What makes an antibody Fv fit the F63/F78/E81 face of a bacterial DUF4440 domain

The surface in question belongs to a DUF4440 domain-containing protein from Bacteria. It combines a greasy patch around F63, P64 and F78, a helical stretch with acidic E73, E74 and E81 beside A77 and R80, and a strand region with M90, Y112, Q116 and S123. The binder is an antibody Fv: VH covers the greasy patch and the strands, while VL sits mostly over the helical stretch. Every structure and every outcome below is computed, with no bench measurement behind any of it.

Target sequence: MPKGRIRRWYTALALALAGCAGAPTPDAPFEETLAAHIQAIQNRDLAALEATITADDELVLIFPGGQRTTTREEYLAFHREWFASDTWTMSFERVGVIEGRDFAVAMVRTLYEDVQDGVPVQSRSWLTLTFRNENGRWALFHDQNTRIP

Starting design, the first parent: VH: EVQLQESGPSLVKPSQTLSLTCSVTGDSVTSDFWSWIRKFPGNKLEYMGYIDFYGSTLYHPSLKSRISITRDTSKNQYYLQLNSVTTEDTATYYCASYMGDVWGAGTTVTVSS VL: DIVLTQSPATLSVTPGDSVSLSCRASQSVERYLHWYQQKSHESPRLLIKYASTLESGIPSRFSGSGSGTDFTLSINSVETEDFGMYFCQQFYSAPRTFGGGTKLEIK

The two are predicted to dock like this:
Amino acid sequence: MPKGRIRRWYTALALALAGCAGAPTPDAPFEETLAAHIQAIQNRDLAALEATITADDELVLIFPGGQRTTTREEYLAFHREWFASDTWTMSFERVGVIEGRDFAVAMVRTLYEDVQDGVPVQSRSWLTLTFRNENGRWALFHDQNTRIP
Amino acid sequence: EVQLQESGPSLVKPSQTLSLTCSVTGDSVTSDFWSWIRKFPGNKLEYMGYIDFYGSTLYHPSLKSRISITRDTSKNQYYLQLNSVTTEDTATYYCASYMGDVWGAGTTVTVSS
Amino acid sequence: DIVLTQSPATLSVTPGDSVSLSCRASQSVERYLHWYQQKSHESPRLLIKYASTLESGIPSRFSGSGSGTDFTLSINSVETEDFGMYFCQQFYSAPRTFGGGTKLEIK
Repeated sequence: MPKGRIRRWYTALALALAGCAGAPTPDAPFEETLAAHIQAIQNRDLAALEATITADDELVLIFPGGQRTTTREEYLAFHREWFASDTWTMSFERVGVIEGRDFAVAMVRTLYEDVQDGVPVQSRSWLTLTFRNENGRWALFHDQNTRIP
Repeated sequence: EVQLQESGPSLVKPSQTLSLTCSVTGDSVTSDFWSWIRKFPGNKLEYMGYIDFYGSTLYHPSLKSRISITRDTSKNQYYLQLNSVTTEDTATYYCASYMGDVWGAGTTVTVSS
Repeated sequence: DIVLTQSPATLSVTPGDSVSLSCRASQSVERYLHWYQQKSHESPRLLIKYASTLESGIPSRFSGSGSGTDFTLSINSVETEDFGMYFCQQFYSAPRTFGGGTKLEIK
């Protein structure tokens, strides 16, 4: 019994089934919202980023070191400040998508690149992005980063 | 528990470079964002900038031409370098976590002939 | 840069008094404002996050309110350990800036 794989899929499916009452079909395919979210980060476009996140107060962001923020306000405050730096770039490779009616999960491999005092800096991470259908709009509510050594 | 400790000279001559070290214990210097903040005589605080977990920095615009924040993962330390100091750089310098919940004790630096 | 103006500059009170400290921003910072306390010979201590959220370990006599441009730190029944400097800090727009501080001192 592949409990780890079944547990992860079952959790996503259970949430989708529990939330399916009254939710309309999303206005745009999940792939379009995911692409918009990623492009907003690459382009340092906070308004575009905000259009892809939950309207609710709760939004979880987990940094690679285990520190986390738990509100939409914290999420936006971090990205507003991070986007003020103009020396880094971030590349994204989509690894997988699990899409249900009311929830979607994207797993993305990131490559972060910068130059600090003439020295190249690189970092790789797994990025798990969890979206839900908020009255016809795909909206991020959970963002987790895990550093790849 | 995360602890931060500043070290460096207490006296620097004008036009020289101020170099300070923050030693991090209880966490990895690569696991969080780390800040430098200074308090001038007269109790004015200035947020100087930070280094993030990628090693990238954000600096106060007024300091951008002469500030550098770096880190050394093998020593679990991060650093402030401020070039071409004047007497107006006389302050108490603090290292702090990004969220502002952990601060070092501070180190007072006087810039004087 | 967003300017934070704190008032009054000095507030003299007797232990047991209740007080309010003002912080006004030159433009809206929404709720992206922290309050810090700094006692003599100590480093700053985070009191209030995001205008109104009490930091873990901070006594409940401290509270924060406001949004946009007008913020208040309240201390209900000041204790002798509360005397010192109080600073607001905005982190809405880089660079982060601090207010000029309010000195809370014994009358």

Residues are numbered sequentially along each chain. Each candidate was built on the parent, meaning the best design so far.

The first candidate carried VH F33->M. F33 sits in CDR-H1 and packed against target F78. The F33->M variant was predicted to bind the target far better, so it became the parent. M33 reached both F63 and F78, and the backbone of VH T30 picked up a hydrogen bond to target R147. A likely reason is that methionine's flexible, greasy side chain suits a site lined by two phenylalanines.

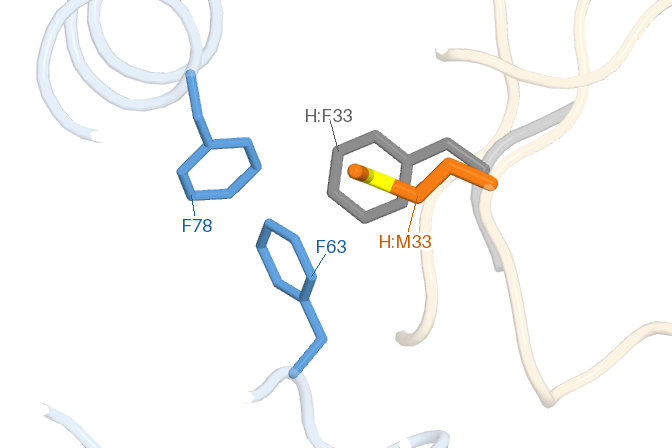
VH F33->M beside target F63 and F78, with the old side chain in gray, the new one in orange and the target's residues in blue. The close-ups each come from a single predicted structure, whose polar contacts are dashed; the description keeps to bonds found in a majority of the models.

Next came VL F91->V, in CDR-L3, where F91 packed on target A77. Logged F91->V, with predicted affinity for the target maintained; the parent stayed. V91 made only a marginal contact with A77. The smaller side chain gave up some surface without a visible penalty, which suggests that the phenylalanine was contributing little here.

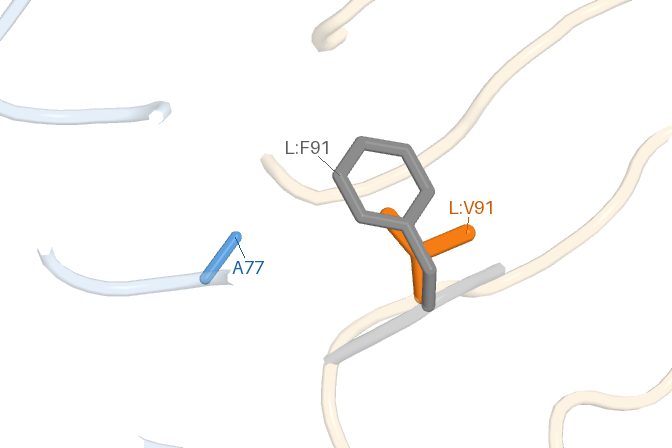
VL F91->V beside target A77.

The following candidate combined three edits: VH Y98->N, VL Y92->M and VL S93->P. Y98, in CDR-H3, packed on target F78 and E81 and hydrogen-bonded to E81. Y92, in CDR-L3, packed on target R80 and bonded to it through its backbone, while neighboring S93 made only slight contact with R80. As a result of the three edits, predicted affinity decreased sharply, and the parent stayed. The model could not place this candidate reliably on the target, so there are no new contacts to read. Losing the aromatic ring at VH 98 may have hurt, but the three edits cannot be separated.

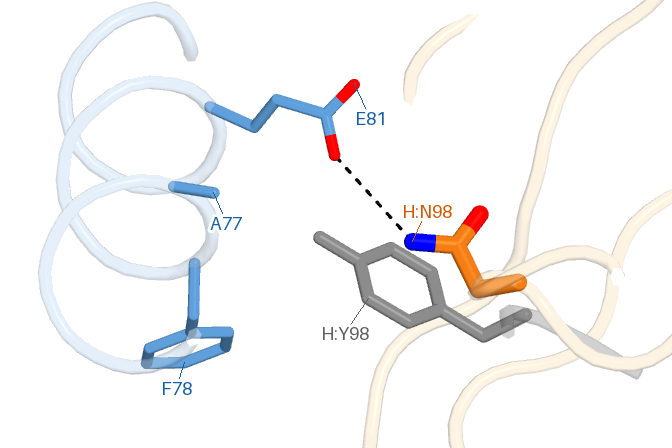
VH Y98->N beside target A77, F78 and E81.

Then two neighbors in CDR-H2 changed together: VH F53->V and VH Y54->V. F53 packed on target F63, P64, G65 and Q67, and Y54 on P64, M90, Y112 and S123. The double variant's predicted affinity for the target decreased by a wide margin, so the parent was kept. Again there was no dependable binding pose. Valine is much smaller than either aromatic, so the likely problem is lost contact area, though the pair doesn't show which position mattered more.

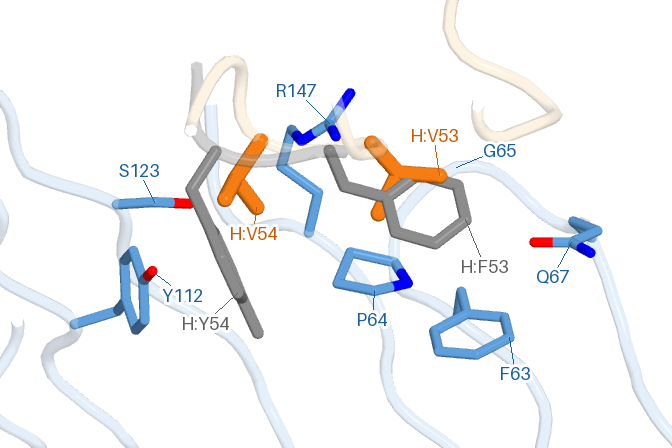
VH F53->V and Y54->V beside target F63, P64, G65, Q67, Y112, S123 and R147.

Another candidate paired VH M99->W, in CDR-H3, with VL V29->I, in CDR-L1. Neither M99 nor V29 had a steady contact with the target. Scoring the pair suggested better binding to the target, and the double variant became the parent. W99 now packed on target F63, T69, E74 and F78, while I29 still touched nothing steadily. VH D32 lost its contact with Q67. The contacts point to the broad aromatic ring of W99 as the probable source of the gain, but the edits were never tested apart.

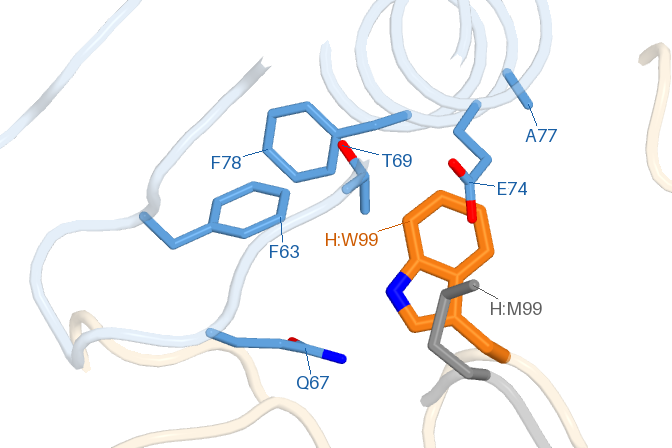
VH M99->W beside target F63, Q67, T69, E74, A77 and F78.

VL Y32->N came next. Y32 sits in CDR-L1 and packed on target E73 and A77. If Y32->N were tested, the prediction is that it would come out level with the parent, which was retained. N32 only grazed A77 and R80, and the backbone bond from VL Y92 to R80 disappeared. In exchange, VL E30 formed a salt bridge with R80 and VL Y50 packed on A77. Those new contacts may have offset the loss of the ring.

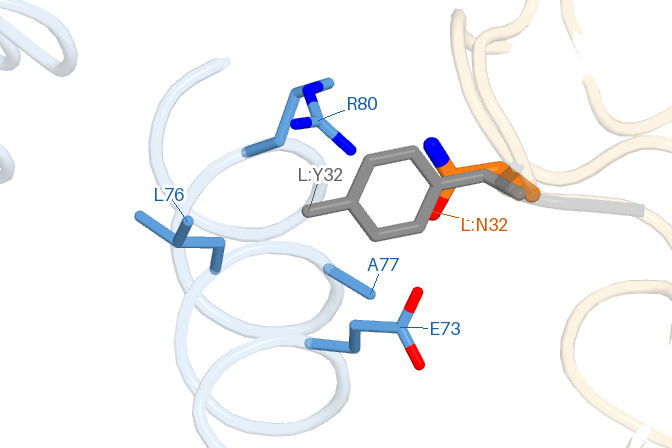
VL Y32->N beside target E73, L76, A77 and R80.

The next candidate held VH Y50->I, VL R31->Y and VL A94->V. Y50, in CDR-H2, packed on target E81; R31, in CDR-L1, formed a salt bridge with E73; A94, in CDR-L3, made slight contact with A84. This triple variant was predicted to bind the target worse, and the parent stayed. I50 had no steady contact, Y31 packed on E73 without the salt bridge, and V94 packed on E81 and A84. Losing the E81 contact at VH 50 and the charge pairing at VL 31 are both plausible causes, and the data can't choose between them.

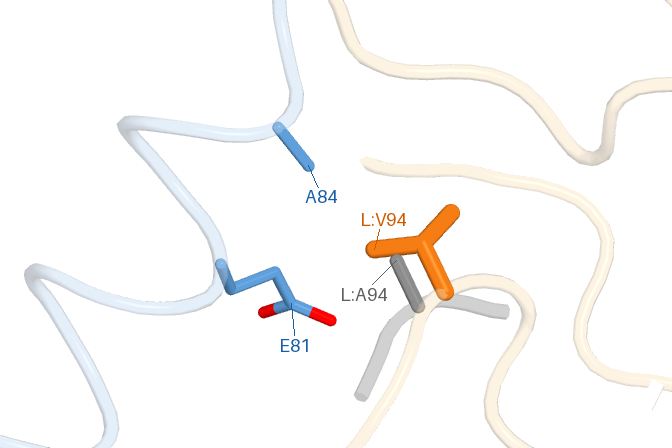
VL A94->V beside target E81 and A84.

Three more edits came together: VH L58->N, VH Y98->W and VL Y50->F. L58, in CDR-H2, packed on target E81, A84 and S85. Y98 packed on F78 and E81 with a hydrogen bond to E81, and VL Y50, in CDR-L2, packed on E73 and E74. Logged the three edits, with predicted affinity for the target maintained and the parent unchanged. N58 lost its steady contacts. W98 kept packing on F78 and E81 but lost the hydrogen bond, and F50 added A77 to its contacts. Retaining an aromatic at VH 98 probably helped preserve the interface, although gains and losses are mixed here.

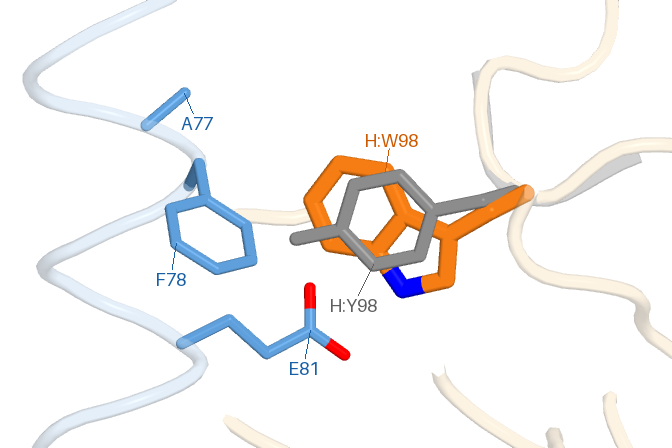
VH Y98->W beside target A77, F78 and E81.

VH M33->K returned to the CDR-H1 position where M33 packed on target F63 and F78. As a result of M33->K, predicted affinity decreased heavily, and the parent stayed. K33 still packed on F78 but no longer on F63, and VH Y98 lost its contact with F78. With only one edit, the loss belongs to this change. The likely reason is that a positive charge is poorly accommodated between greasy phenylalanines.

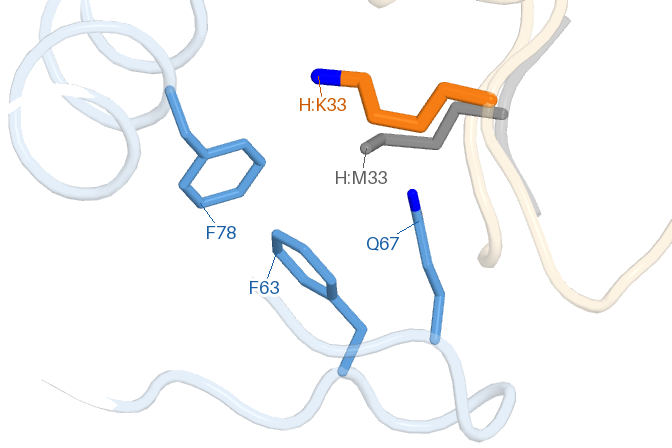
VH M33->K beside target F63, F78 and Q67.

After that came VH Y54->F with VL R96->S. Y54 packed on target P64, Y112 and S123, and R96, in CDR-L3, formed a salt bridge with E81. The double variant's predicted affinity for the target decreased greatly, leaving the parent in place. No trustworthy pose emerged. Serine cannot replace arginine's charge, so the lost salt bridge is a reasonable suspect, but Y54->F was not tested alone.

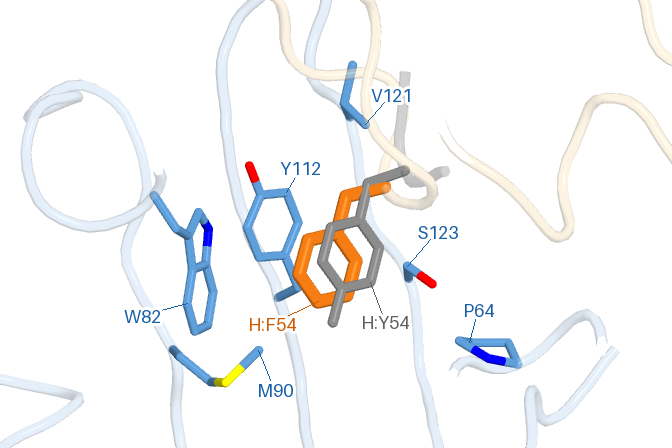
VH Y54->F beside target P64, W82, M90, Y112, V121 and S123.

Position 54 changed again in a candidate with VH Y54->W, VL R31->I and VL F91->M. Y54 had the contacts just described, R31 paired with target E73, and F91 packed on A77. Scoring the three edits suggested better binding to the target, and this candidate became the parent. W54 packed on P64, W82, M90 and Y112. I31 packed on E73 without a salt bridge, M91 made light contact with A77 and E81, and VH W99 lost F63. The larger aromatic surface at VH 54 is a likely contributor, but the edits share the credit.

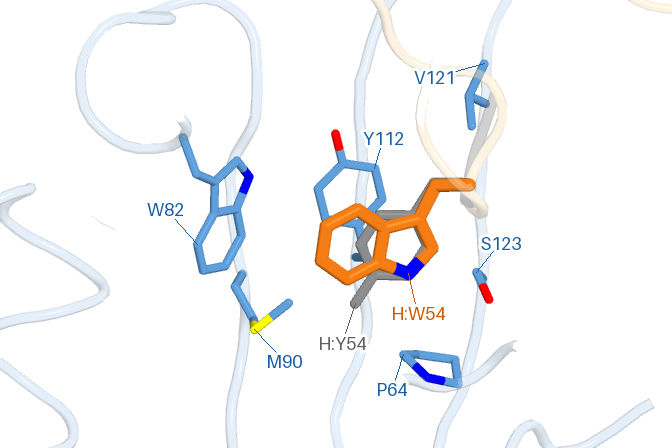
VH Y54->W beside target P64, W82, M90, Y112, V121 and S123.

The next pair was VH Y50->E and VL Y32->L. Y50 packed on target E81, and Y32 on E73 and A77. If the pair were tested, the prediction puts it far behind the parent, which stayed. E50 sat close to E81, two negative charges together, while L32 kept its contacts with E73 and A77. Charge repulsion at VH 50 is therefore the likelier cause, though it wasn't isolated.

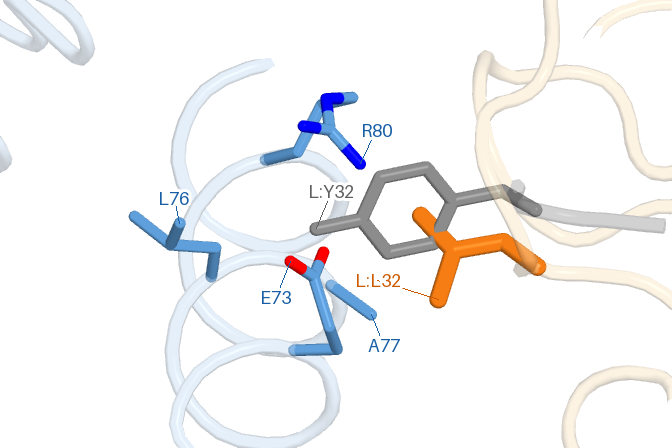
VL Y32->L beside target E73, L76, A77 and R80.

VL S93->Q was tried alone; S93 had no steady contact with the target. The S93->Q variant was predicted to bind the target about as well, and the parent was kept. Q93 only brushed R80. VH T30 regained its backbone bond to R147 and VH S31 packed on G65, small additions that made no clear difference.

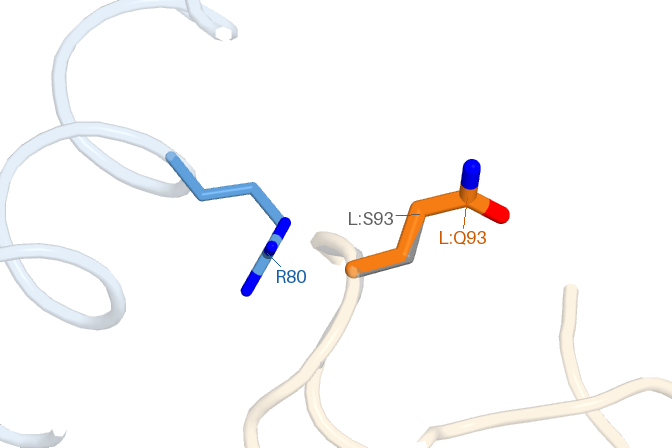
VL S93->Q beside target R80.

Another candidate combined VH Y59->R, VH Y98->T and VL Y32->Q. Y59, in CDR-H2, hydrogen-bonded to target Q116; Y98 contacted F78 and E81; Y32 packed on E73 and A77. Logged these three edits, with predicted affinity for the target much worsened and the parent unchanged. R59 formed a salt bridge with D117, T98 lost all steady contact, and Q32 kept only A77. The missing aromatic at VH 98 is a plausible cause, and the new salt bridge evidently didn't compensate for the combined losses.

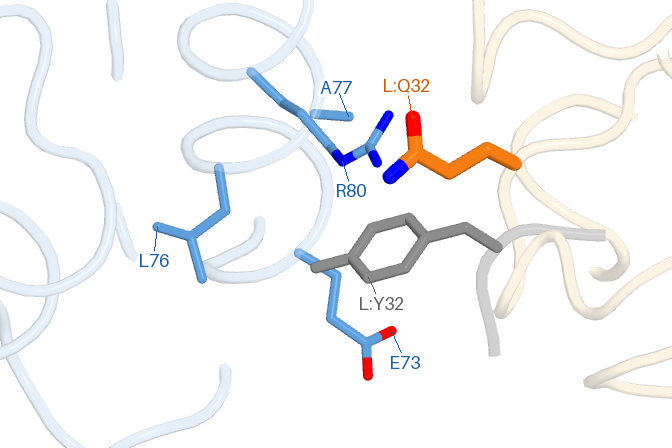
VL Y32->Q beside target E73, L76, A77 and R80.

That leaves the candidate with VH Y54->W, VL R31->I and VL F91->M as the overall best. It also carries VH F33->M, VH M99->W and VL V29->I, and is predicted to bind far better than the starting design.

Final design: VH: EVQLQESGPSLVKPSQTLSLTCSVTGDSVTSDMWSWIRKFPGNKLEYMGYIDFWGSTLYHPSLKSRISITRDTSKNQYYLQLNSVTTEDTATYYCASYWGDVWGAGTTVTVSS VL: DIVLTQSPATLSVTPGDSVSLSCRASQSIEIYLHWYQQKSHESPRLLIKYASTLESGIPSRFSGSGSGTDFTLSINSVETEDFGMYFCQQMYSAPRTFGGGTKLEIK

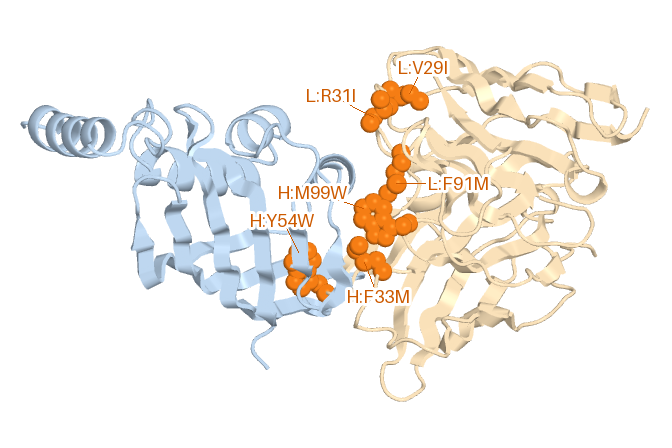
The whole final complex, with the target in pale blue, the binder in pale orange and the side chains that differ from the start as orange spheres.

So what does this target want? The predictions favor a greasy, aromatic-rich VH surface over F63, P64 and F78. At VH 33, use methionine and avoid lysine. At VH 98, keep an aromatic: tryptophan was tolerated within a group, while asparagine and threonine appeared only in groups that fell badly. Tryptophan at VH 99 and VH 54 looks favorable, though each arrived with other edits. Valine and phenylalanine at 54 both came in losing combinations.

Around E81, keep tyrosine at VH 50 and arginine at VL 96, and avoid placing an acid nearby; the evidence comes from grouped edits, so hold it loosely. VL 31 can contact E73 through arginine or isoleucine. VL 91 and 93 look forgiving, and VL 32 accepted asparagine, so the predictions favor spending design effort on the VH contacts first.